Mutating a minibinder against a four helix bundle protein

The target is a four helix bundle protein from Bacteroidota.

Target sequence: MATINNFEDLEIWQQSRSLCQLIQKECLLNPKFLNHDKNQIDRSSASIMDNIAEGFEREGNKEFINFLTMSKGSAGEVRSQLIRAFDRNYLDEEILIF

Starting minibinder: PEWDLDEQFRLYQAEFARLLAAARASTDPEEKRRLLKRLKIALLEAFIVLDNSYAMNIAEEGRPLGEEYEEKARKIAEVWRKVEELEQ

This is the structural model for those sequences.
Amino acid sequence: MATINNFEDLEIWQQSRSLCQLIQKECLLNPKFLNHDKNQIDRSSASIMDNIAEGFEREGNKEFINFLTMSKGSAGEVRSQLIRAFDRNYLDEEILIF
Amino acid sequence: PEWDLDEQFRLYQAEFARLLAAARASTDPEEKRRLLKRLKIALLEAFIVLDNSYAMNIAEEGRPLGEEYEEKARKIAEVWRKVEELEQ
């Protein structure tokens, strides 16, 4: 089993990084998104990763709980923002298929 | 990607069960407090995984998880309520 020495070893951080990469592809590079919407989701999604990392770098379970709670809040914001983007048809299926 | 929500959630549920049982069995208040903090961490991680998985499905497939999300969220919240009871 992998040893957890760095925040990069955490599966939740790795998954959050994958989400951020998907958001870049589907949202930040998507011309249907208004700039305001891009800025909001970029900030919220980065916060998922960054709060996990900061919680890990601080010592003690109490600090980790605090930062994971903030990361959870940011993950919820991203979910809400994507539901809204879906409702507004920013995320259509006409993007190129190869 | 390779993120299998059902598999990840099963692993979290097993961890919830082990930590909750250990916390209930503990007669040392300091040990019980440490076990409950570890359980809170696992619960928060599970929430993050769940929300991230939902977000990925919307962004990539245009398909919300709906009932699958609500069922898993309810299970996490149930264990969270048990933690709050044990902390009293």
């Amino acid at each position: 089993m992998a040893t957890i020495n760095n925040f990069e070893d955490l599966e939740i951080w790795q998954q959050s990084r994958s989400l951020c990469q998907l958001i870049q592809k589907e949202c930040l590079l998507n011309p249907k998104f208004l700039n305001h919407d891009k800025n909001q989701i970029d900030r919220s999604s980065a916060s998922i990763m960054d709060n996990i990392a900061e919680g890990f770098e601080r010592e003690g379970n109490k600090e980790f709980i605090n930062f994971l709670t903030m990361s959870k809040g940011s993950a919820g914001e991203v979910r809400s923002q994507l539901i809204r983007a879906f409702d507004r048809n920013y995320l259509d299926e006409e993007i190129l298929i190869f | 990607p390779e993120w299998d929500l059902d598999e990840q959630f099963r692993l979290y549920q097993a961890e919830f069960a082990r930590l909750l049982a250990a916390a209930r069995a503990s007669t040392d208040p300091e040990e019980k407090r440490r076990l409950l903090k570890r359980l809170k961490i696992a619960l928060l991680e599970a929430f993050i995984v769940l929300d991230n998985s939902y977000a990925m499905n919307i962004a990539e497939e245009g398909r919300p998880l709906g009932e699958e999300y609500e069922e898993k969220a309810r299970k996490i919240a149930e264990v969270w309520r048990k933690v709050e009871e044990l902390e009293q």

All the structures and binding effects here come from computation, not from measurement.

How does the N52F mutant stack up against the starting design? Far behind it in predicted binding. Asn52, in the binder's second helix, hydrogen-bonds to the target's Gln15 and Ser16 and rests against Leu19. Phenylalanine is bulkier and its ring cannot make those bonds. That may be the cause, but the mutant has no reliable modelled placement to inspect.

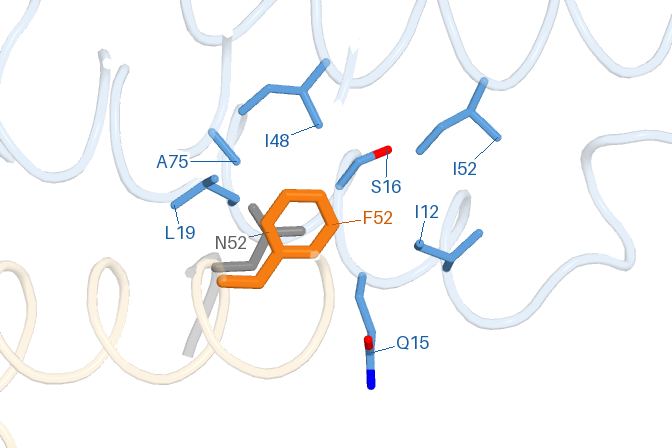
N52F, with the old side chain gray, the new one orange, and target residues including Gln15, Ser16 and Leu19 blue. Here and below, any dashes link polar atoms that lie close in one sampled model; the text goes by what most predictions agree on, which may be fewer bonds.

Does L11R improve or worsen binding? It is predicted to improve it. Leu11, in the binder's first helix, has no lasting contact with the target, whereas the longer, positive arginine forms a salt bridge with target Glu11. The binder's Trp3 and Gln8 also gain hydrogen bonds to the target's Ser18 and Gln15, respectively. The charge pair probably helps secure this region, and the mutant becomes the current lead.

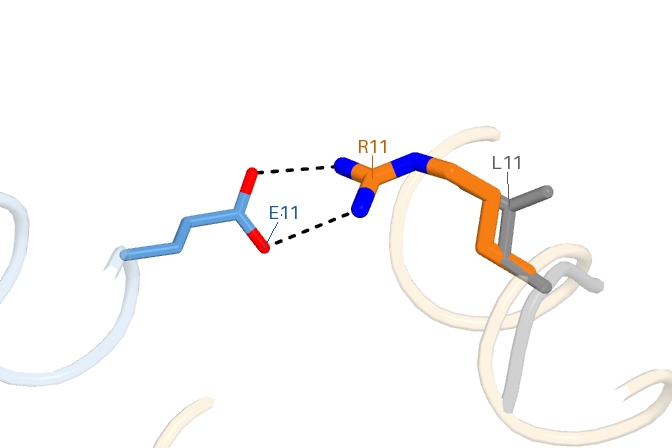
L11R beside target Glu11.

Before K37A goes on the order sheet, does it hurt binding? No, it is predicted to help. Lys37, in the binder's second helix, lies against the target's Asn61 and Ile65, while alanine touches only Asn61. A short side chain may let the helix settle more comfortably. K37A joins L11R in the current lead.

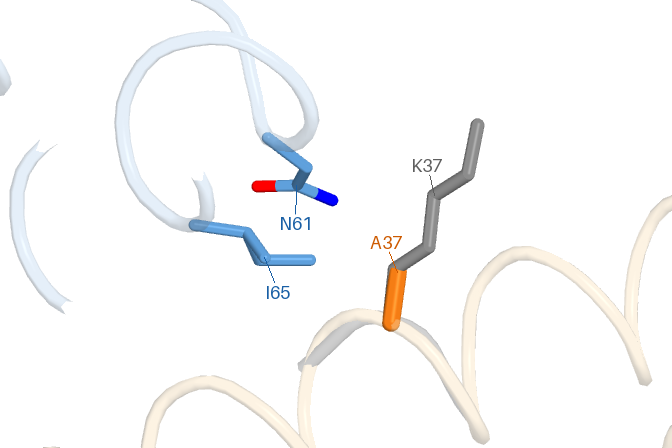
K37A with target Asn61 and Ile65.

What does E45V do to binding? It sharply weakens predicted binding. The binder's Glu45, on the second helix, sits against target Ile12, but the mutant docks differently, with its valine against target Arg79. Valine might seem a natural partner for isoleucine, and the contacts do not explain why the original arrangement is lost.

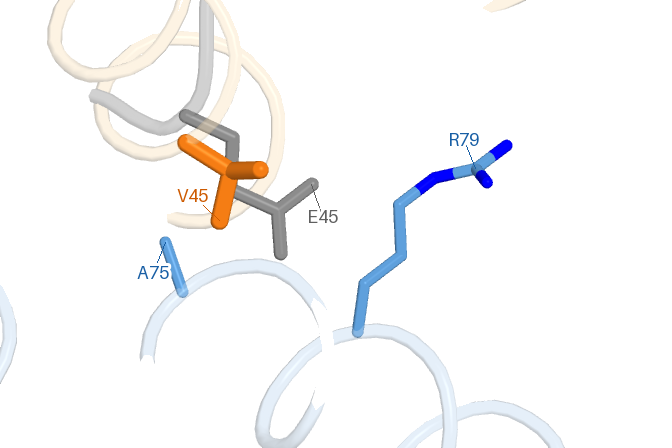
E45V with target Ala75 and Arg79, the old binder overlaid on the new pose.

Is it fair to claim that A59K binds better than the current lead? No, it is predicted to bind far worse. Ala59, late in the binder's second helix, nestles among the target's Leu22, Glu26 and Leu82. Lysine does not pair with Glu26. The binder shifts instead, and the lysine meets the target's Asn61 and Phe64 and hydrogen-bonds to the backbone of Phe56 and Arg58. The original, leucine-lined site may be a poor home for a long, charged side chain.

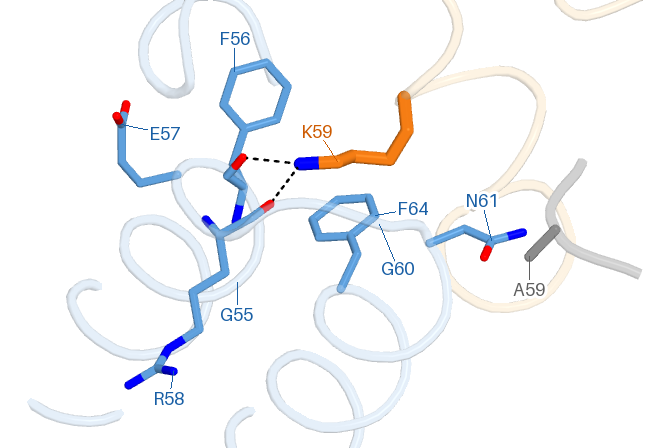
A59K with target Phe56, Arg58, Asn61 and Phe64, the old binder overlaid on the new pose.

Does binding drop with A37L? Yes, the prediction is a steep drop. Leucine at binder position 37 keeps alanine's contact with target Asn61 and reaches Ile65 again, as lysine did. Both larger residues trail alanine, which suggests that room is limited here, even for a hydrophobic side chain.

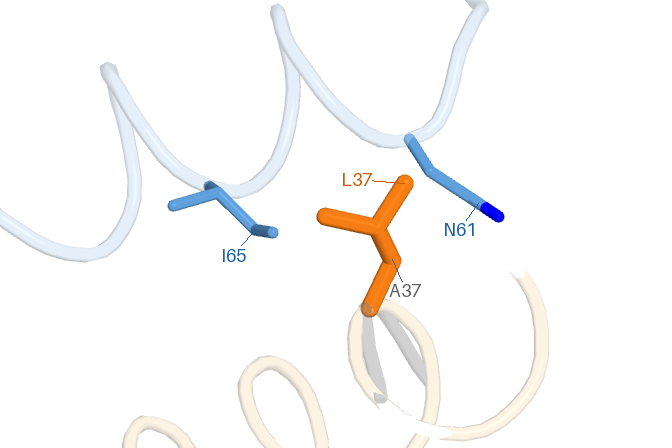
A37L with target Asn61 and Ile65.

How does the double mutant Y54D and A59I compare with the current lead? It comes out ahead in predicted binding. On the binder's second helix, Tyr54 leans on the target's Arg79 and Ile83; aspartate gives up Ile83 but forms a salt bridge with Arg79. Isoleucine at 59 brings more hydrophobic bulk to alanine's target neighbours, Leu22, Glu26 and Leu82.

Elsewhere, binder Asp51 gains a salt bridge to target Lys72, while the binder's Gln8 loses its hydrogen bond and its Ile48 and Pro64 part from target Ser71 and Phe86, respectively. Charge pairing and a snugger fit could each help, but neither mutation is tested alone. Both enter the current lead.

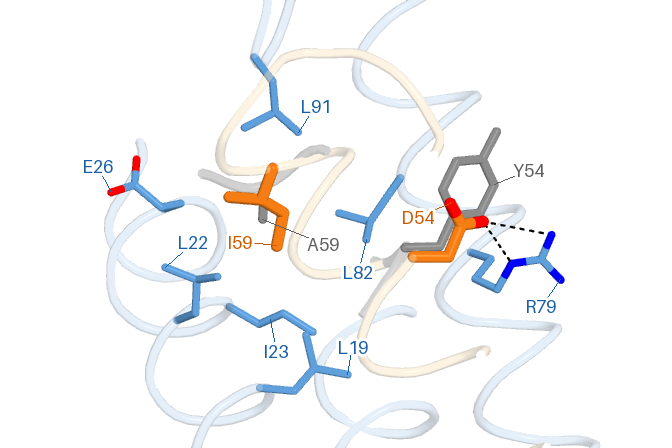
Y54D and A59I with target residues including Leu22, Glu26, Arg79 and Leu82.

Is binding to the target improved or worsened by V49N? Neither; it looks neutral in the model. Val49, on the binder's second helix, only grazes the target's Ile12 and Gln15, while asparagine hydrogen-bonds to Gln15. The new bond may merely repay the cost of taking an amide out of water. The current lead keeps valine.

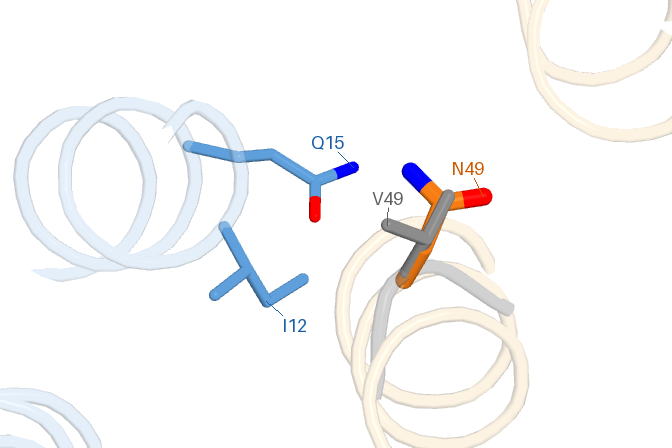
V49N with target Ile12 and Gln15.

Would ordering G62W mean sacrificing binding? No, its computed effect is essentially neutral. Gly62, in a binder loop, just brushes target Phe86, and tryptophan lies against both Phe86 and Glu93. Extra contact from this loop seems to buy little, so glycine stays.

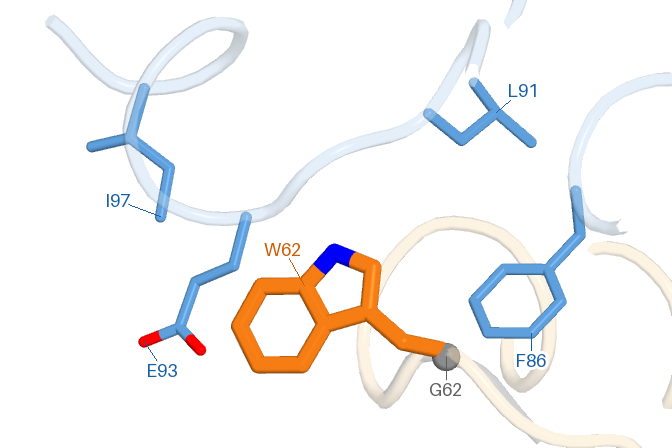
G62W with target residues including Phe86 and Glu93.

What happens to binding with I59R? It is predicted to weaken greatly. Arginine keeps isoleucine's contacts with target Leu22 and Glu26, trades Leu82 for Leu91, and even forms a salt bridge with Glu26. Binder Glu60 also loses touch with target Leu22. Together with A59K, this suggests that a hydrophobic fit at 59 is worth more than a charge pair.

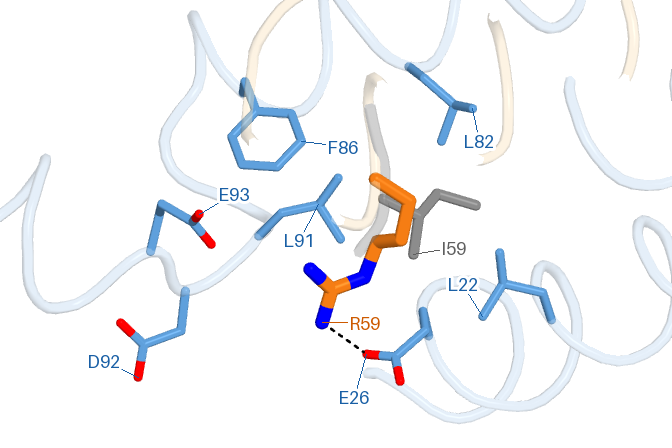
I59R with target residues including Leu22, Glu26, Leu82 and Leu91.

Should we agree that I58M makes a better binder than the current lead? No, the two are predicted to be about equal. Ile58, on the binder's second helix, rests on the target's Leu82 and Ile83. Methionine keeps both and adds Arg79. Either hydrophobic residue appears to cover this patch adequately, and isoleucine is retained.

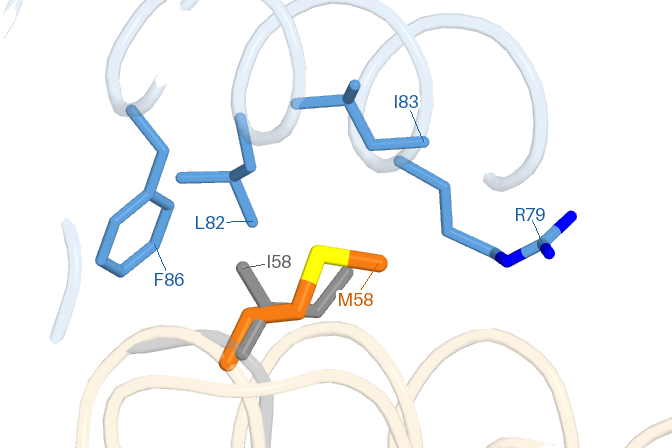
I58M with target Arg79, Leu82, Ile83 and Phe86.

Does binding fall with E60W? No, predicted binding holds steady. Near the end of the binder's second helix, glutamate and tryptophan both touch target Leu22. The big ring finds no further partner, hinting that side-chain chemistry matters little here. Glu60 remains.

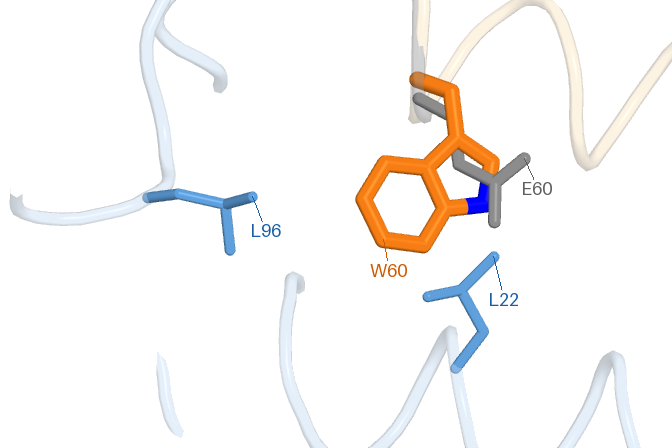
E60W with target Leu22 and Leu96.

Where does the mutant with F47Y and E60D stand against the current lead? Roughly level in computed binding. At position 47 of the binder's second helix, either aromatic ring lies against target Lys72. The shorter Asp60 scarcely reaches target Leu22, and binder Asp51 loses its salt bridge to target Lys72. The pair seems tolerated, though the separate effects are unknown, and neither is carried forward.

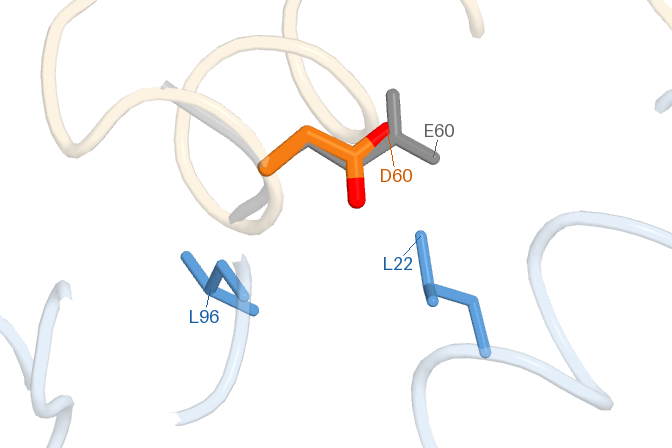
E60D with target Leu22 and Leu96.

Does D51W help or harm binding? It is predicted to harm it. Asp51, on the binder's second helix, touches target Ala75 and forms salt bridges with Lys72 and Arg79. Tryptophan spreads over the target's Lys72, Ala75 and Gly76 but offers no charge, and Tyr69, on the binder's third helix, loses its hydrogen bond to target Arg79. The ring apparently cannot make up for these polar losses.

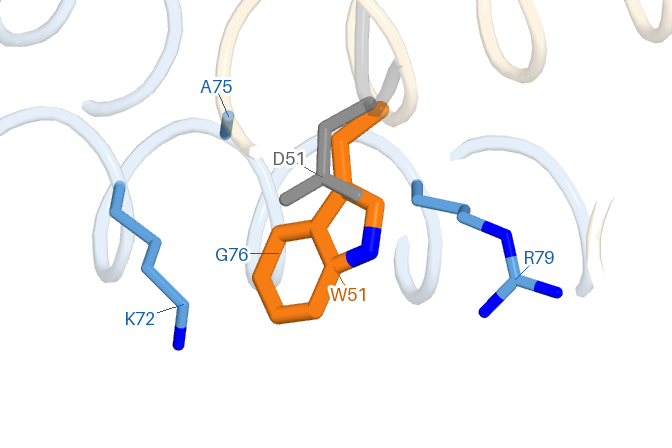
D51W with target Lys72, Ala75, Gly76 and Arg79.

If N52W goes on the order sheet, should we expect binding to suffer? Yes, and badly, according to the prediction. Tryptophan still touches the target's Gln15 and Leu19 and hydrogen-bonds to the Gln15 backbone and Ser18, but asparagine's bond to Ser16 is gone. The binder's Trp3 and Ser53 lose their hydrogen bonds too, although Gln8 regains one. As with phenylalanine, a large ring probably disrupts a closely fitted polar network.

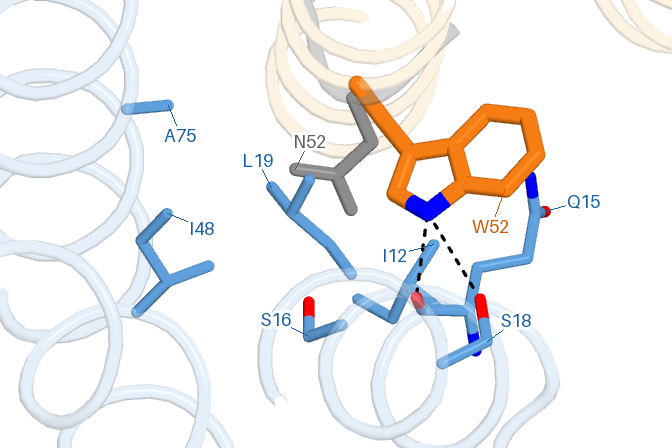
N52W with target residues including Gln15, Ser16, Ser18 and Leu19.

What effect does Q8L have? Nothing notable; modelled binding stays about the same. Gln8, on the binder's first helix, sits against target Glu11. Leucine hardly reaches that residue, and binder Trp3 loses contact with it too. These light contacts appear dispensable, and glutamine stays.

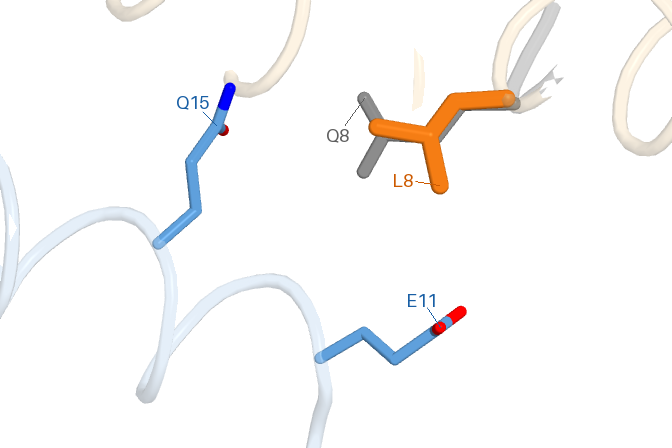
Q8L with target Glu11 and Gln15.

The best design overall carries L11R, K37A, Y54D and A59I. It is predicted to bind far better than the starting design, with a confidently modelled interface.

Final sequence: PEWDLDEQFRRYQAEFARLLAAARASTDPEEKRRLLARLKIALLEAFIVLDNSDAMNIIEEGRPLGEEYEEKARKIAEVWRKVEELEQ

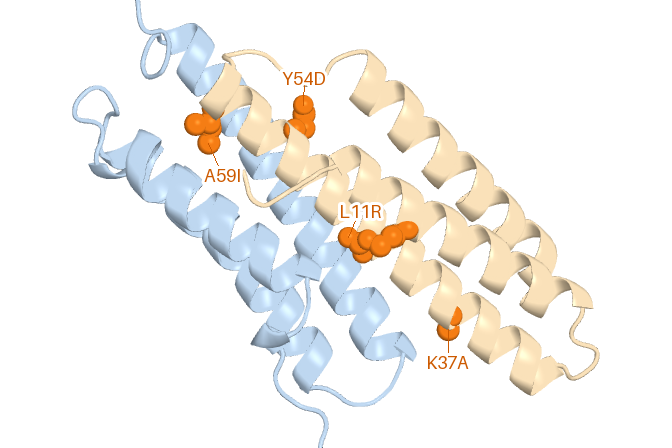
The whole final complex, with the target pale blue, the binder pale orange, and side chains that differ from the start as orange spheres.

The predictions favor a binder whose second helix carries most of the interface, matching the target's chemistry patch by patch. Hydrophobic residues at binder positions 41, 44 and 48 cover the target's Phe64, Ile65 and Leu68, while those at 55, 56, 58 and 59 cover its Leu19, Leu22, Leu82 and Ile83. Between them, the binder's compact, polar Asn52 suits target Gln15 and Ser16. Binder Asp51 pairs with target Lys72 and Arg79, and binder Arg11 with target Glu11. Aspartate at binder position 54 also fits, though it is tested only alongside Ile59.

The predictions also favor keeping binder position 37 small and retaining Glu45, while positions 8, 49, 60 and 62 look more forgiving. They argue against aromatic rings at 51 or 52, leucine at 37, valine at 45, and long, positive side chains at 59, even with an opposite charge within reach.